Interviewer: The target is an Hpt domain-containing protein from an unclassified Psychrosphaera: MAIDGISQIDGFDTGLGIKNCMDDESLYLSIVGMYVTQLKQNVIDLQAQFDLSDWESYGKTCHSIKGASASVGAVKIQQESSVLEAAGKNSDELTISDLHNEFLQLLSTTYEALESL

The starting design is a 74-residue minibinder: SLEELVEGLEKAATRHPSPLALDAVREVKRLAAAGDLDGIARHVERKLREFGPAEAMFKPHAETFLRKVNELRQ

Predicted structure:
Amino acid sequence: MAIDGISQIDGFDTGLGIKNCMDDESLYLSIVGMYVTQLKQNVIDLQAQFDLSDWESYGKTCHSIKGASASVGAVKIQQESSVLEAAGKNSDELTISDLHNEFLQLLSTTYEALESL
Amino acid sequence: SLEELVEGLEKAATRHPSPLALDAVREVKRLAAAGDLDGIARHVERKLREFGPAEAMFKPHAETFLRKVNELRQ
């Protein structure tokens, strides 16, 4: 069902995610559903911010992704968003340009996998 | 335990910060130090009514926290 399916997604630690949800599986599943919705909007926002070279907003969007990823145990996205958050804060456009497309692909692949469950 | 629940709520507010979420946790911690479970429940119920879009990701954590606090009160 949903927990076992989520555990099969690369970069998810559902044990950590459930622990971060007070050991409550129902809360965890609710938060995962909200995560899917957030990631869809984040992909749109990050592309717009990248196109506008709005690195401050880019970093803030990555900060939000980092917090949501921590809650669900999406440790790979959490780690990559942390790098990009720092890059946005420092206006490090070379780092952002190097990672942007693969990061958006990771986000999109992730929410598609979660939706297929 | 109440201590574990408060820690979990505080960590959730750190992951999904907003002025209202952080304020709610600060007061919960004060009431928990006084052992005031009824005060915690009333405070969280009030804060849940004040939450808006900025608290969307935090709100389910606060709702679950309140349910578990109410179980301790029974």

Where do they meet?

Designer: On a mostly helical patch of the target. The binder's helix 1 and the following loop lie against target N20, G67, A68, A70 and S71. Its helix 4 covers target L27, I31 and M34, plus the loop residues C21, M22 and D24. All structures and outcomes here are computed rather than measured, so real binding may differ.

Interviewer: What does M57F do in the binder's helix 4?

Designer: M57 rests on target M34. With phenylalanine, predicted affinity falls. The ring reaches target I31, M34, Q38 and A68, but binder R15 loses target G67 and binder H61 loses target I31. The bulk may shift the binder's seating, and the starting design remains the baseline.

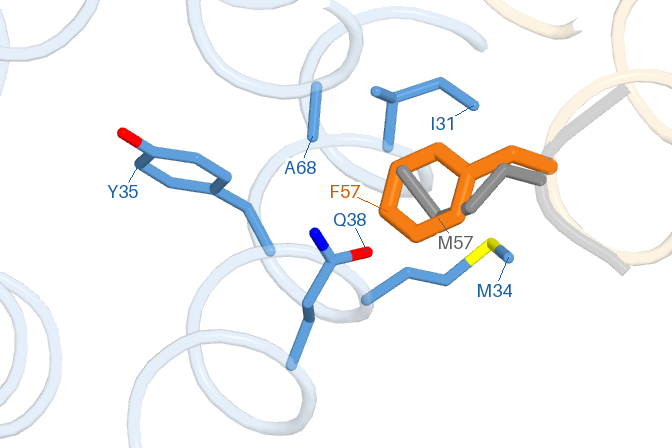
M57F beside target I31, M34, Q38 and A68, with the old side chain gray, the new one orange and target residues blue. The close-ups each come from a single predicted structure, whose polar contacts are dashed; some don't hold up in repeat predictions, and the text doesn't count them.

Interviewer: And H61K, a turn along that helix?

Designer: H61 sits against target C21, L27 and I31. The predicted effect is strongly negative, and the variant has no reliable placement on the target. A charge is probably costly in such a nonpolar spot.

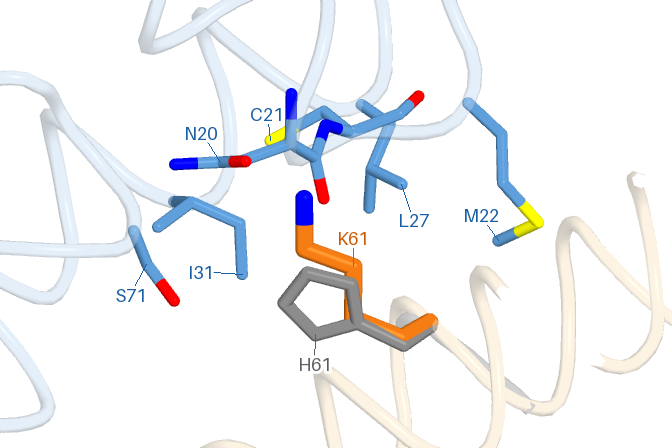
H61K, overlaid on the earlier design's pose, near target C21, L27 and I31.

Interviewer: What about F65L, also in helix 4?

Designer: F65 leans on target M22, and the replacement weakens the modelled interaction. Leucine still meets M22, as binder L9 now does, but binder H61 loses target I31. An aromatic ring may cover the methionine better.

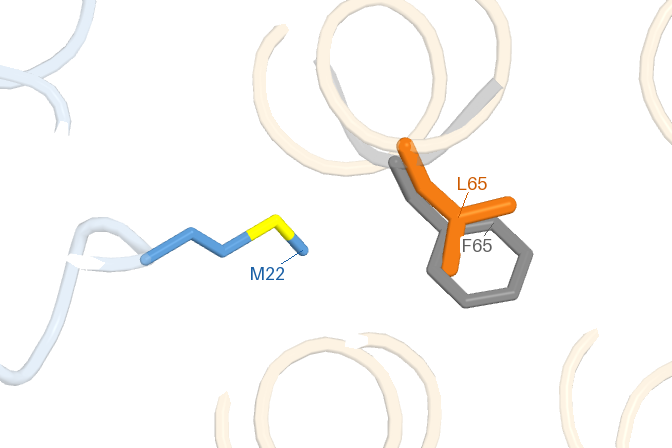
F65L beside target M22.

Interviewer: How do L5K and P17A fare together?

Designer: L5, in helix 1, grazes target M22, while loop residue P17 grazes target H63. This variant is far inferior by the score, and its bound arrangement is uncertain. Losing a hydrophobic residue or a rigid proline might disturb the binder's fold, but their effects cannot be separated.

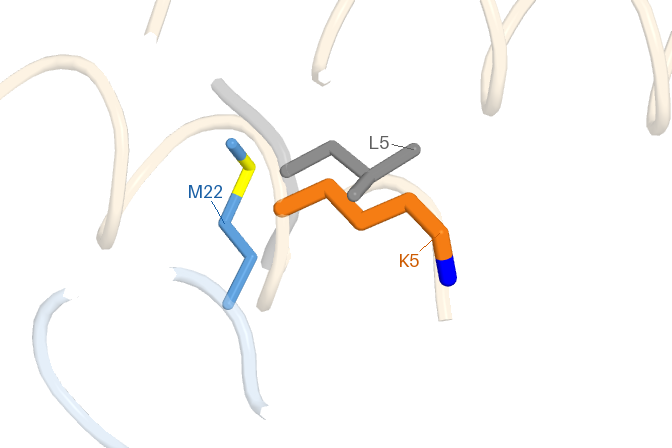
L5K beside target M22.

Interviewer: What happens with T64I?

Designer: T64, in helix 4, touches target M22, D24 and L27. Predicted affinity falls sharply. Isoleucine keeps D24 and L27 but loses M22, and binder K68 loses its packing and salt bridge with target D24. A larger, wholly nonpolar group may fit poorly beside that charged pair.

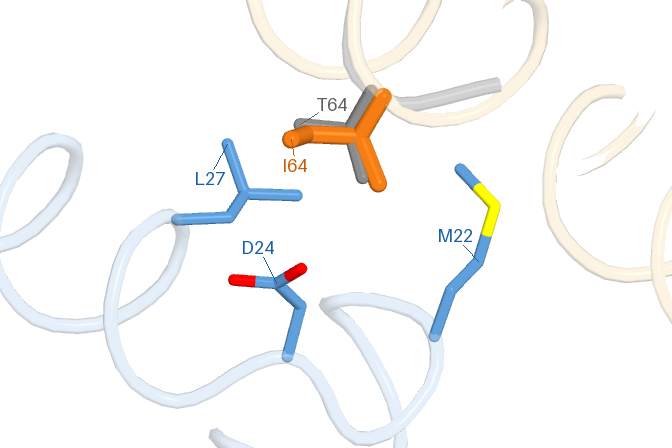
T64I with target M22, D24 and L27.

Interviewer: And P19D, in the binder's helix 2?

Designer: P19 has no stable contact with the target. The predicted effect is negative. Aspartate makes none either, though binder T64 loses target M22. Any influence is presumably indirect, perhaps through the shape of the backbone.

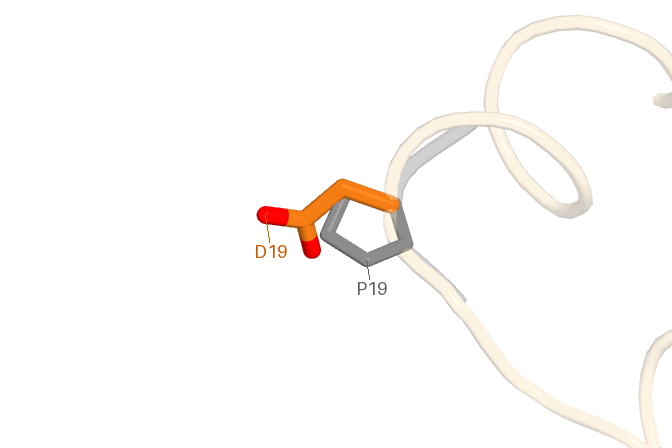
P19D, with no target residue close enough to draw.

Interviewer: What comes of pairing R15W with H16F?

Designer: R15, in helix 1, lies on target N20, G67, A70 and S71, hydrogen bonding to S71 and the backbone of N20. Loop residue H16 touches target A68 and also hydrogen bonds to S71. The modelled interaction gets stronger, and this variant becomes the baseline.

The hydrogen bonds go, but W15 covers the same residues as the arginine, and F16 rests on target A68 and S71. Binder L5 and K68 pick up target M22, while binder P60 loses target M34. Small target residues probably leave a shallow surface that suits broad rings, though neither replacement can be credited alone.

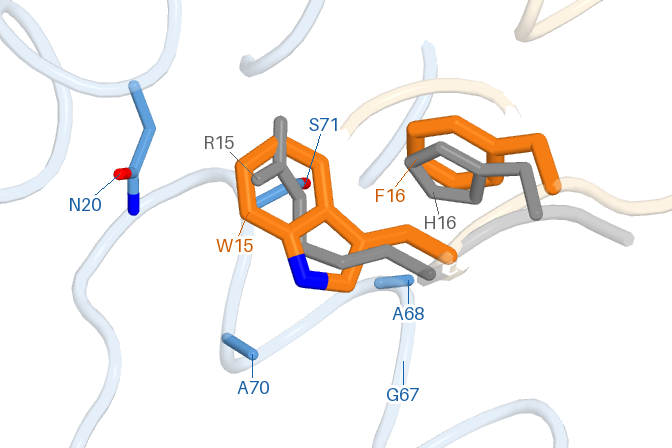
R15W and H16F with target N20, G67, A68, A70 and S71.

Interviewer: How about R49K, in the binder's helix 3?

Designer: R49 makes no lasting target contact. Predicted affinity is essentially unchanged, so the baseline stays. Lysine keeps the charge and likewise stays out of the interface.

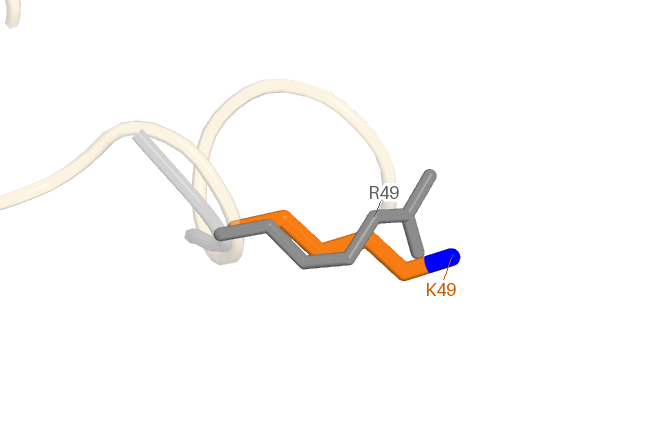
R49K, with no target residue within drawing range.

Interviewer: Back in helix 4, what does P60A do?

Designer: In the baseline, P60 touches target I31. The predicted effect is positive, and the replacement is carried forward. Alanine only brushes target L27, I31 and M34, and binder K68 stops packing against target D24, so contacts don't explain the gain. Alanine may simply support the helix better than proline, which lacks a backbone hydrogen bond donor.

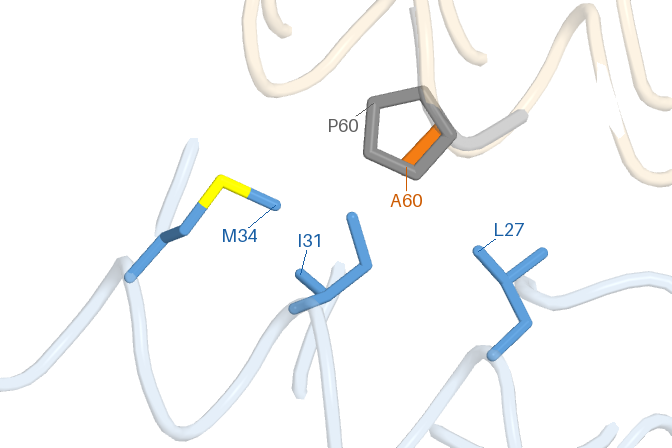
P60A near target L27, I31 and M34.

Interviewer: And W15F combined with F65Y?

Designer: W15 covers target N20, G67, A70 and S71, and F65 meets target M22. The variant is about level by the score, so neither replacement is kept. F15 loses only G67, and Y65 holds M22. Binder K11 gains a hydrogen bond to target N20, binder K68 trades packing against target M22 for D24, and binder L5 leaves M22. Both rings seem tolerated, although opposing effects could cancel.

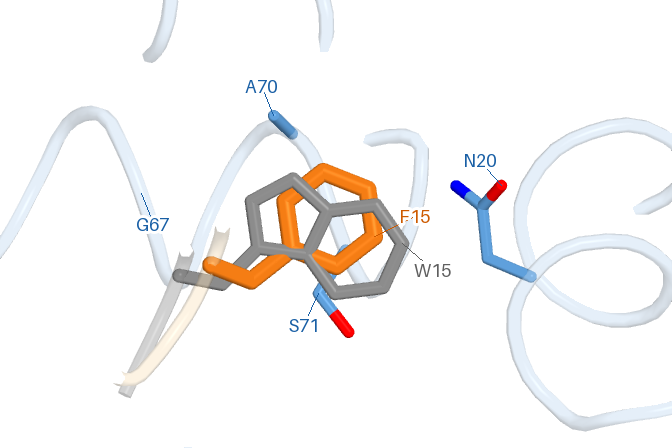
W15F with target N20, G67, A70 and S71.

Interviewer: What does F16M do in the binder's loop?

Designer: F16 lies against target A68 and S71. With methionine, the modelled interaction gets much weaker. The new side chain finds no steady partner, even though binder M57 gains target Y35 and A68, and binder K68 regains packing with target D24. A flexible chain apparently cannot stand in for the flat ring.

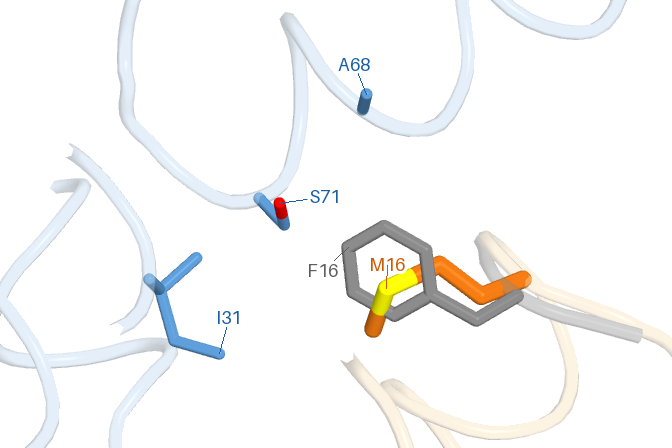
F16M near target I31, A68 and S71.

Interviewer: How does T64W turn out?

Designer: The threonine contacts target M22, D24 and L27, and replacing it has a large negative predicted effect. Tryptophan keeps those partners and adds a hydrogen bond to D24. However, binder L5 and F65 lose target M22, and binder H61 loses target L27. The big ring probably crowds out its neighbours.

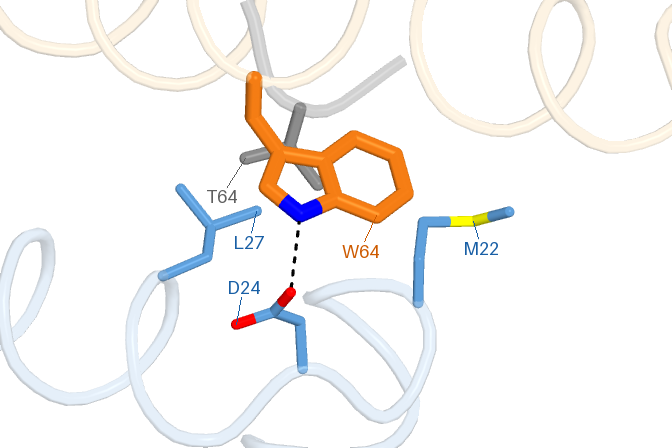
T64W with target M22, D24 and L27.

Interviewer: What about F16I?

Designer: This again replaces the ring resting on target A68 and S71. Predicted affinity falls steeply. Isoleucine holds no stable target contact, although binder M57 gains target Y35. Together with the methionine result, this suggests that position 16 needs the shape of a ring as well as hydrophobicity.

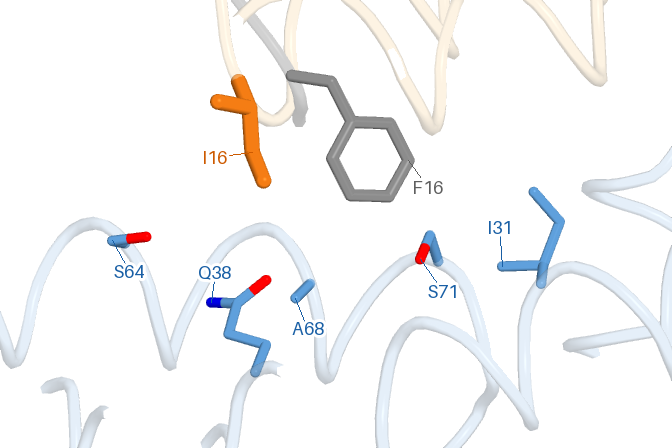
F16I near target I31, Q38, S64, A68 and S71.

Interviewer: And F16Y together with F65Y?

Designer: F16 touches target A68 and S71, and F65 touches target M22. By the score, the pair is far inferior to the baseline. Both tyrosines retain those contacts, and Y16 adds a hydrogen bond to S71, so the contacts offer no explanation. F65Y appears in the earlier neutral pair, which points toward a cost of burying the hydroxyl at 16, but neither variant isolates it.

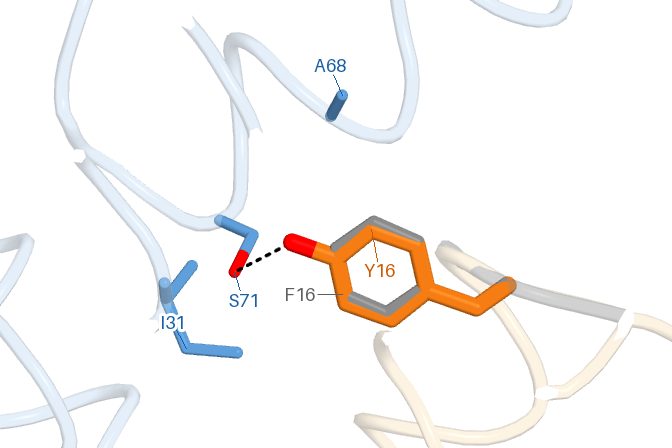
F16Y near target I31, A68 and S71.

Interviewer: What happens with M57I in helix 4?

Designer: M57 now sits against target M34 and Q38. The modelled interaction gets weaker. Isoleucine keeps only M34. Since phenylalanine also does worse here, methionine's slim, flexible chain may follow this surface better than a branched or rigid one.

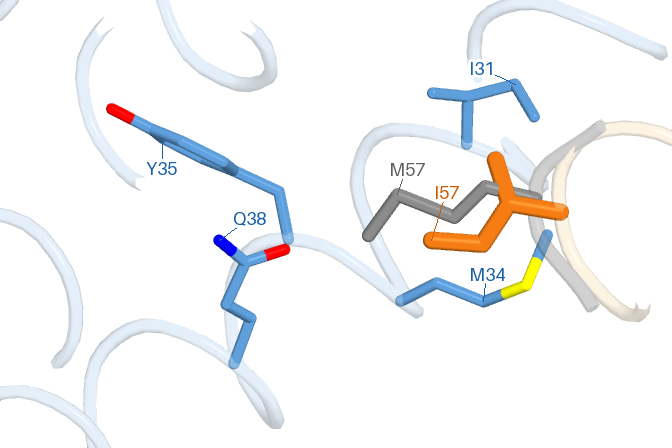
M57I with target I31, M34, Y35 and Q38.

Interviewer: How does T64R compare with the baseline?

Designer: T64 still meets target M22, D24 and L27, and the arginine variant is inferior by the score. It keeps those contacts, adding a salt bridge to D24 and a hydrogen bond to the backbone of M22. Yet binder F65 and K68 both lose target M22. As with isoleucine and tryptophan, a side chain larger than threonine seems to cost its neighbours their contacts.

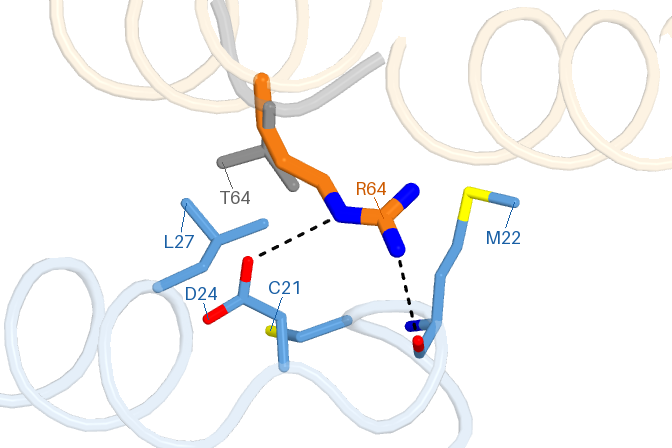
T64R with target C21, M22, D24 and L27.

Interviewer: And H61F?

Designer: H61 rests on target C21, L27 and I31. Predicted affinity rises, making this variant the baseline. Phenylalanine keeps those partners and adds target M22. Binder L5 and K68 lose M22, while K68 packs against target D24 again. A nonpolar ring probably matches this hydrophobic patch better than histidine, which also fits the poor result for lysine.

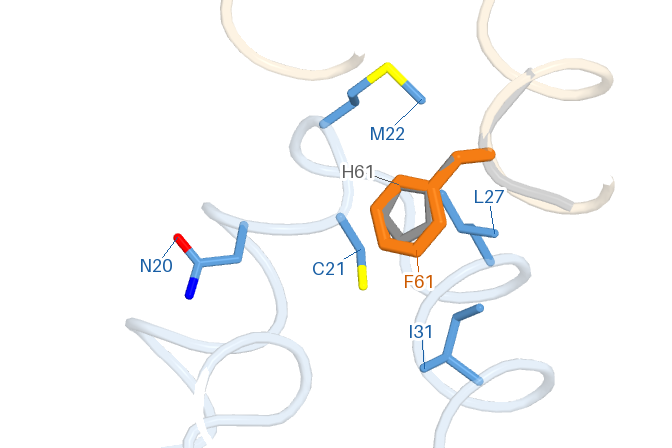
H61F with target C21, M22, L27 and I31.

Interviewer: Which design comes out best overall?

Designer: The one carrying R15W, H16F, P60A and H61F. It is far superior to the start by the score, and its interface is predicted with confidence. Its sequence is: SLEELVEGLEKAATWFPSPLALDAVREVKRLAAAGDLDGIARHVERKLREFGPAEAMFKAFAETFLRKVNELRQ

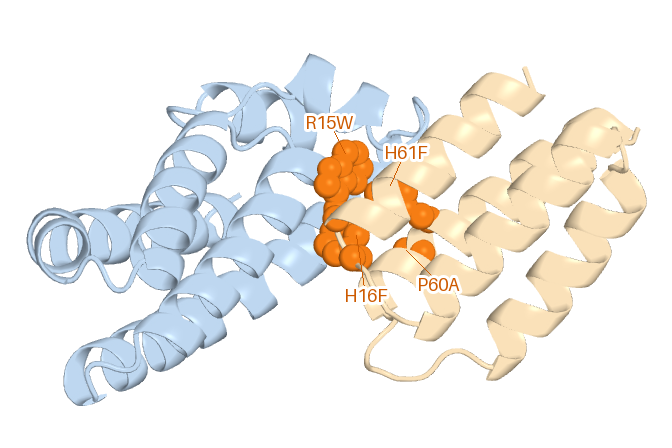
The whole final complex, with the target pale blue, the binder pale orange and side chains that differ from the start as orange spheres.

Interviewer: So what does this target want from a binder?

Designer: The predictions favor aromatic rings on two patches. On one, binder W15 and F16 cover target N20, G67, A68, A70 and S71. Position 15 appears to accept phenylalanine too, whereas 16 is selective, disfavoring methionine, isoleucine and probably tyrosine. On the other, binder F61 covers target C21, M22, L27 and I31, and a ring at binder position 65 does better against M22 than leucine.

Around these, the predictions favor a flexible methionine at 57 against target I31 and M34, alanine over proline at 60, and a small threonine at 64, with binder K68 keeping its salt bridge to target D24. They argue against lysine at 61, larger side chains at 64, and the peripheral changes P19D and L5K with P17A. Extra contacts or hydrogen bonds alone do not ensure higher predicted affinity, especially when neighbouring residues lose their own.